# Substitutions in a minibinder against an ArsR/SmtB family transcription factor

The target is an ArsR/SmtB family transcription factor from Hyphobacterium.

Target sequence: MEQADIVFYALGHPIRRAVLARLQTGEARAGVLAIEHDISRPGVSKHLAVLRRAGLIIERKSGRELIYRLNPEAASEARDWLNAFWENRLSALKQLAEARHEREK

Starting binder: SDAEAVERIRKNFSNALSAGEPIEDVYNGLIRGLEAIARSEVPEVRELARSLLKEAREQKEIAVIVFKILS

All structures and outcomes here are model predictions, untested by experiment.

1. With V42S+L70F introduced, the binder's predicted affinity rises. Near the binder's C terminus, F70 keeps the leucine's contacts with target L56 and A74 and exchanges A75 for target L70. The larger ring may fill this hydrophobic patch better, although its effect cannot be separated from that of S42, a loop residue that still rests against target R100. Both substitutions are carried forward.

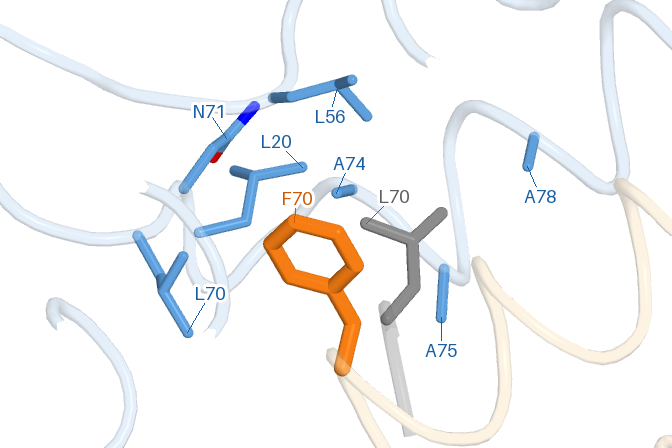
Binder L70F beside target L56, L70 and A74, with the old side chain in gray, the new one in orange and target residues in blue. The close-ups each come from a single predicted structure, whose polar contacts are dashed; the text counts only contacts that most of the models share.

2. With L34F+A56L, the binder likely ranks below the best design so far. F34 in helix 2 reaches target W86, L90 and L93, which leucine only grazed, while L56 in helix 3 meets W86 as alanine did. Binder S14 loses its hydrogen bond to target N83. Two enlarged side chains may crowd W86, and neither is kept.

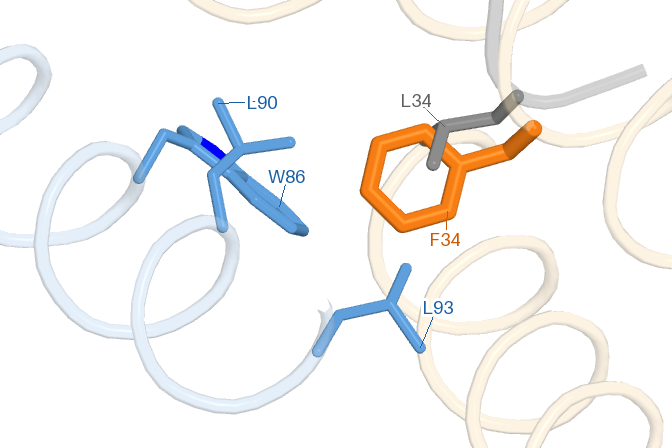
Binder L34F with target W86, L90 and L93.

3. Y27F+Q59M does not move predicted binding. Both original side chains hydrogen-bond to target W86, and both bonds disappear. F27 still lies against target L82, while M59 trades target F8 for M1 and W81. The bonds seem dispensable, or are offset by nonpolar packing. The mutant is not retained.

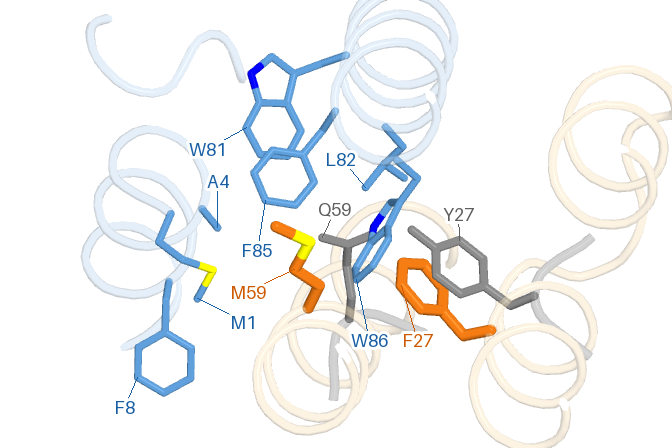
Binder Y27F and Q59M with target M1, W81, L82, F85 and W86.

4. In the presence of Y27R+F67Q, modelled binding appears greatly diminished. Y27 contacted target L82 and W86, and F67 in helix 3 covered target A75, A78 and R79. Neither replacement holds a stable contact, suggesting that polar side chains suit this largely hydrophobic surface poorly. Both are discarded.

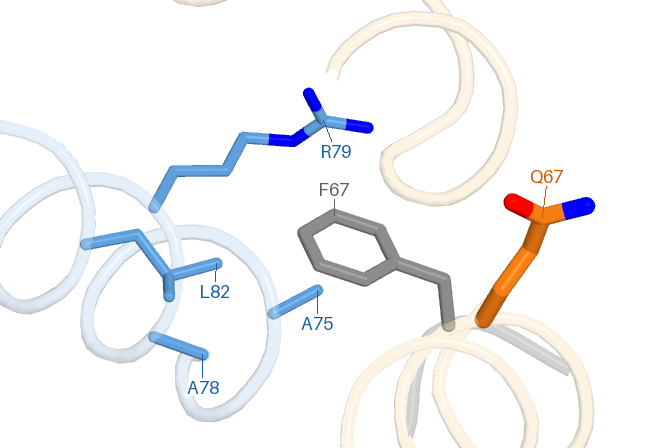
Binder F67Q with target A75, A78, R79 and L82.

5. R10K+L17M is predicted to be binding-neutral. In helix 1, K10 preserves the arginine's salt bridge to target E87 and adds a hydrogen bond to target S91. M17 touches target R79, L82 and N83, just as leucine did. Conserving charge and hydrophobicity appears sufficient here, and the best design so far stands.

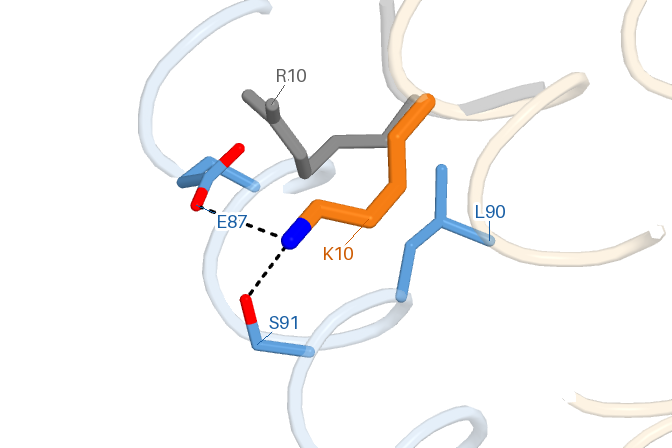
Binder R10K with target E87, L90 and S91.

6. For L52D+Q59M, predicted binding is down. D52, midway along helix 3, forms a salt bridge with target R89 but gives up the leucine's contact with target L93. M59 again lacks the hydrogen bond to target W86. Because Q59M was tolerated in mutant 3, the aspartate is the likelier cause, perhaps because it brings charge into a hydrophobic site. The pair is dropped.

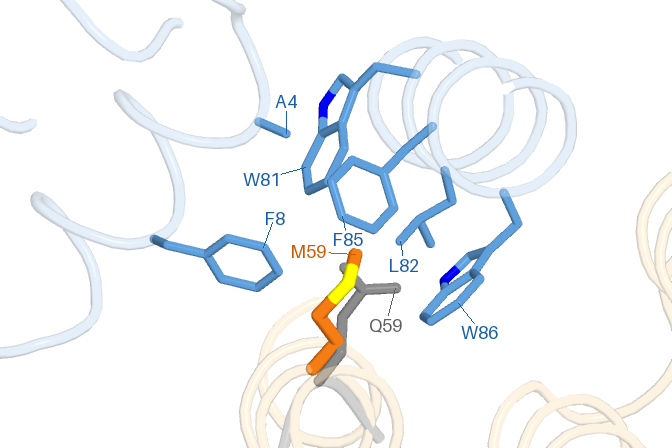
Binder Q59M with target F8, F85 and W86.

7. With V6F+Y27Q introduced, computed affinity falls. F6 in helix 1 gains target A97 but leaves L90, and binder V45 loses target L96 and A97. Q27 forfeits the tyrosine's contacts with target L82 and W86. Either disturbed packing or the missing ring could be responsible, and neither substitution is kept.

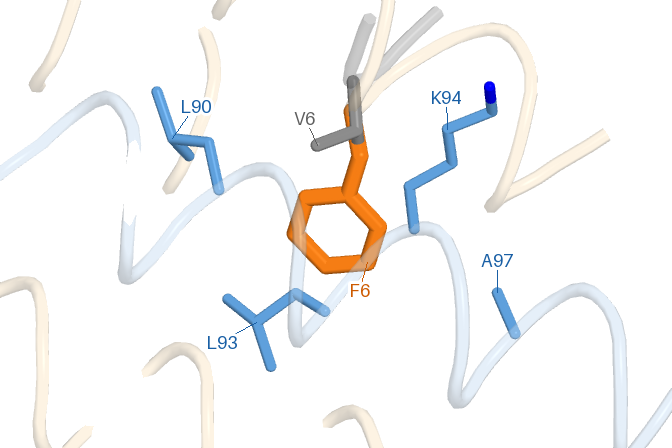
Binder V6F with target L90, L93, K94 and A97.

8. With E44W+A49Y+E55Y+F67I, the binder is expected to rank below the best design so far. These helix 3 changes remove the salt bridges from E44 to target R100 and from E55 to target R89, and I67 no longer reaches target A78. Y49 gains packing on target L93, and Y55 hydrogen-bonds to target D5, but these evidently fail to compensate. All four are discarded.

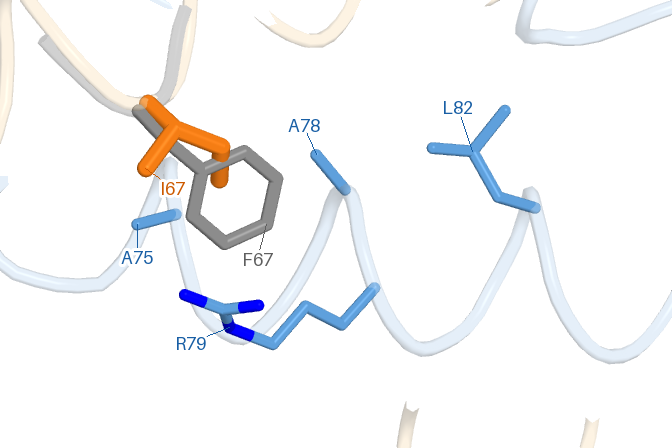
Binder F67I with target A75, A78, R79 and L82.

9. L30I+L48K makes no clear difference to predicted binding. I30 in helix 2 keeps target W86 but loses L90. K48 in helix 3 lies against target L93 and L96 as leucine did, plausibly using its aliphatic stem while the charge stays in solvent. The mutant is not adopted.

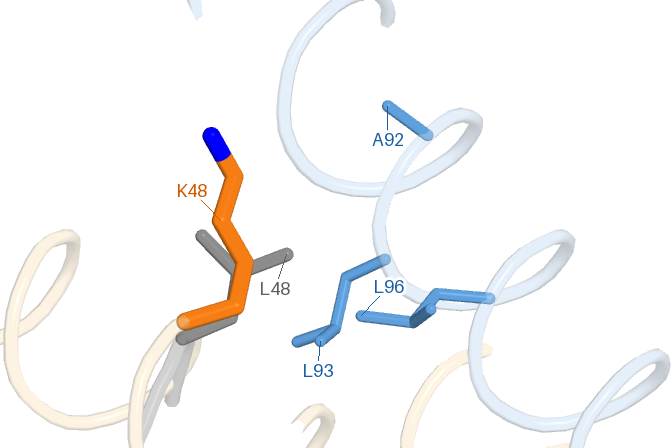
Binder L48K with target A92, L93 and L96.

10. In the presence of D2V+S42W, modelled binding appears unaffected. V2 at the binder's N terminus now packs against target A97. Where serine met only target R100, W42 also covers A97, H101 and E104. Added contact at this polar edge of the interface seems to be worth little, and neither substitution is kept.

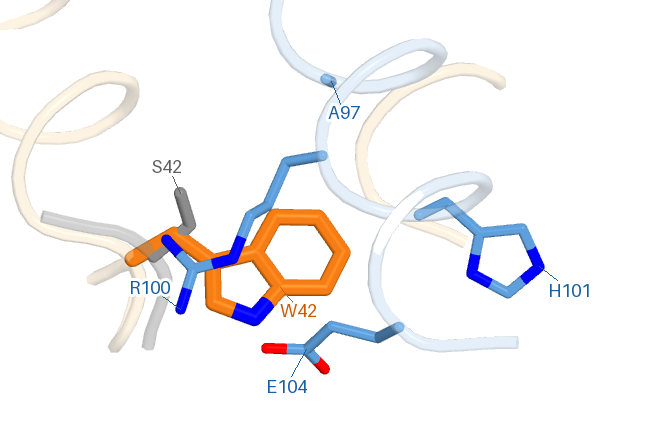
Binder S42W with target A97, R100, H101 and E104.

11. F13M+I23N is a predicted loss for binding. M13 in helix 1 still touches target W86, whereas N23 in helix 2 loses the isoleucine's marginal contact with target L82. Binder S14 also loses its hydrogen bond to target N83. These modest changes do not clearly explain the result, though an aromatic ring may fit W86 better. The pair is dropped.

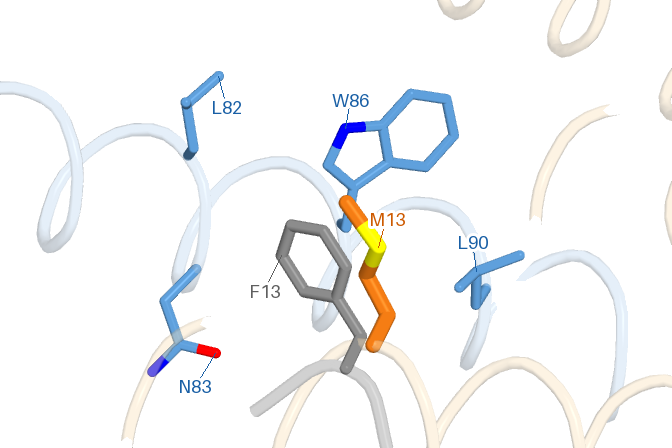
Binder F13M with target L82, N83, W86 and L90.

12. For L30E+A49F+F67L+F70V, predicted binding is sharply down. L67 retains only target A75, and V70 loses target L56 and L70 while gaining A75. E30 places a charge beside target W86 and leaves L90, although F49 gains packing on target L93. Shrinking both C-terminal rings and introducing the charge are plausible causes. None of the four is retained.

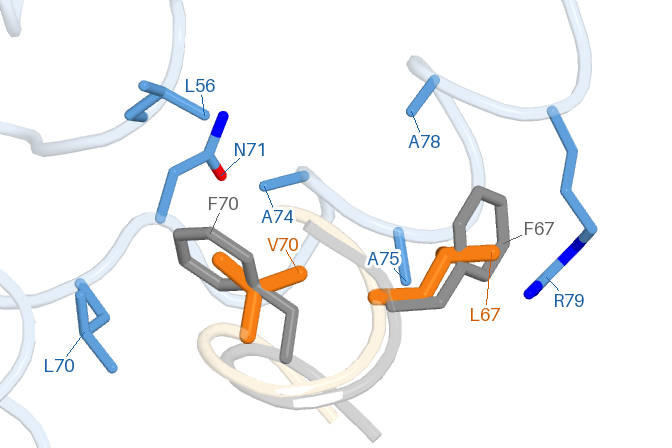
Binder F67L and F70V with target L56, L70, A74, A75, A78 and R79.

13. With V66F+K68S introduced, predicted affinity rises. Valine at this late position in helix 3 only brushed the target, whereas F66 packs against target L11, L56, A74, A75 and A78. S68, like the lysine, has little contact with target Q24. Filling a hydrophobic hollow is the likelier explanation, though the substitutions are not tested separately. Both join the best design so far.

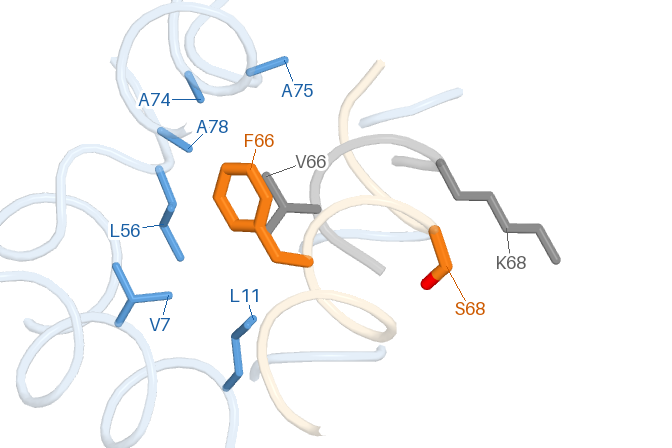
Binder V66F and K68S with target V7, L11, L56, A74, A75 and A78.

14. With S14A+L34F+R39E+I62L, the binder likely ranks above the best design so far. F34 again engages target W86, L90 and L93, this time with alanine at binder position 56, which hints that A56L or the combination caused the loss in mutant 2. A14 gives up the hydrogen bond to target N83, L62 keeps target F8, and position 39 has no stable target contact before or after. No single substitution can be credited, and all four are carried forward.

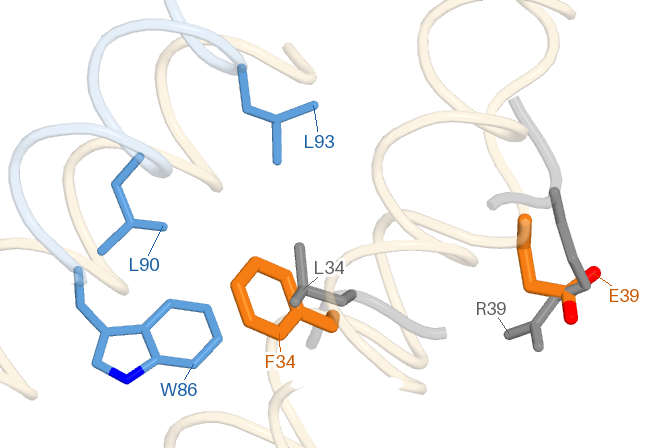
Binder L34F and R39E with target W86, L90 and L93.

15. E55P+F67W leaves predicted binding essentially unchanged. P55 loses the salt bridge to target R89 and the packing on target F85. W67 keeps target A78 and L82 but not A75 or R79. The contacts do not explain why these losses, or a proline within helix 3, are tolerated. The mutant is not adopted.

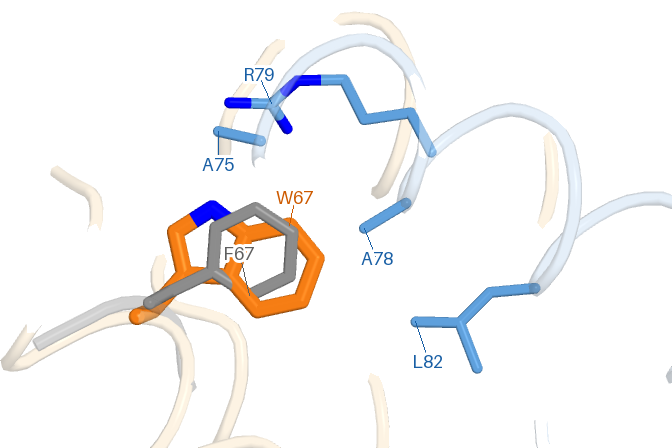
Binder F67W with target A75, A78, R79 and L82.

16. In the presence of Y27I+V45T+L52R+E55N, modelled binding appears diminished. R52 loses target L93 and, despite a hydrogen bond to the backbone of target R89, brings like charges together. N55 loses the salt bridge to R89, T45 loosens from target L96, A97 and R100, and I27 loses an already marginal contact. As in mutant 6, charge at position 52 is a plausible liability. All four are discarded.

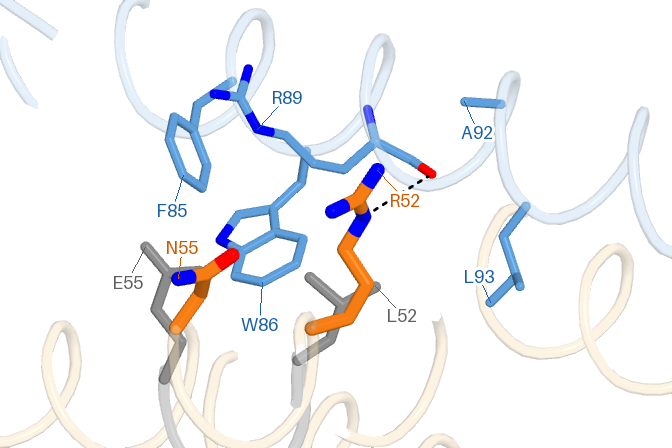
Binder L52R and E55N with target F85, W86, R89, A92 and L93.

17. L52I+L62Y is predicted to be binding-neutral. I52 loses target W86 but, unlike aspartate or arginine, keeps L93. Y62 adds target L11 to the leucine's contact with F8. Both sites seem to accept some change in shape, and the best design so far stands.

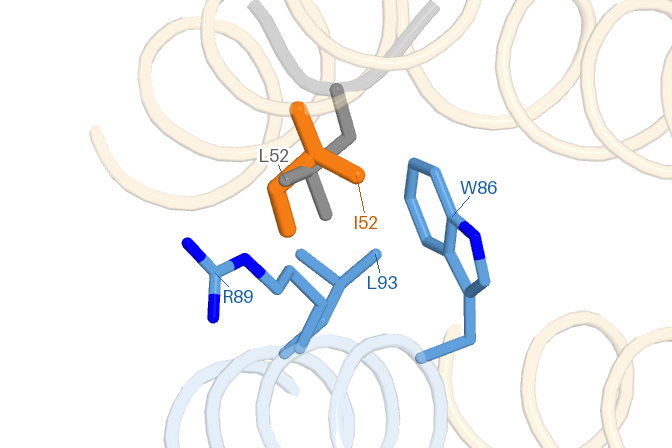
Binder L52I with target W86, R89 and L93.

The best design overall is mutant 14, which carries S14A+L34F+R39E+V42S+I62L+V66F+K68S+L70F. It is predicted to bind far better than the starting design, with a confidently modelled interface.

Final binder: SDAEAVERIRKNFANALSAGEPIEDVYNGLIRGFEAIAESESPEVRELARSLLKEAREQKELAVIFFSIFS

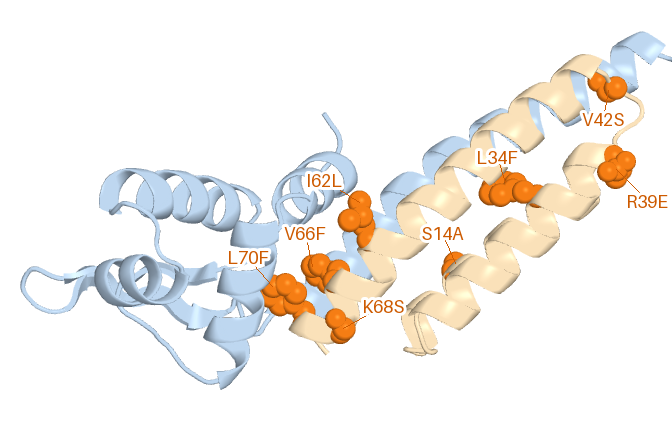
The whole final complex, with the target in pale blue, the binder in pale orange and side chains that differ from the start as orange spheres.

The predictions favor hydrophobic coverage of two target regions. The first, around target L11, L20, L56, A74, A78 and L82, is best served by aromatic residues at binder positions 66, 67 and 70. The second runs along target W86, L90, L93 and L96 and is covered by binder V6, F13, L30, F34, V45, L48 and L52. Position 52 appears to need a nonpolar side chain, while position 48 tolerates lysine. Salt bridges from binder E7, R10, E44 and E55 to target K94, E87, R103 and R89 border this core, although the E55 bridge and the hydrogen bonds to W86 can be lost without a clear predicted cost.

The predictions disfavor mutants with charge at binder positions 30 or 52, non-aromatic residues at 13, 27 or 67, valine at 70, or extra bulk at 6, 49 or 56. Added bulk in the loop at position 42 brings no evident benefit. Every mutant combines several substitutions, so these preferences for individual positions remain inferences.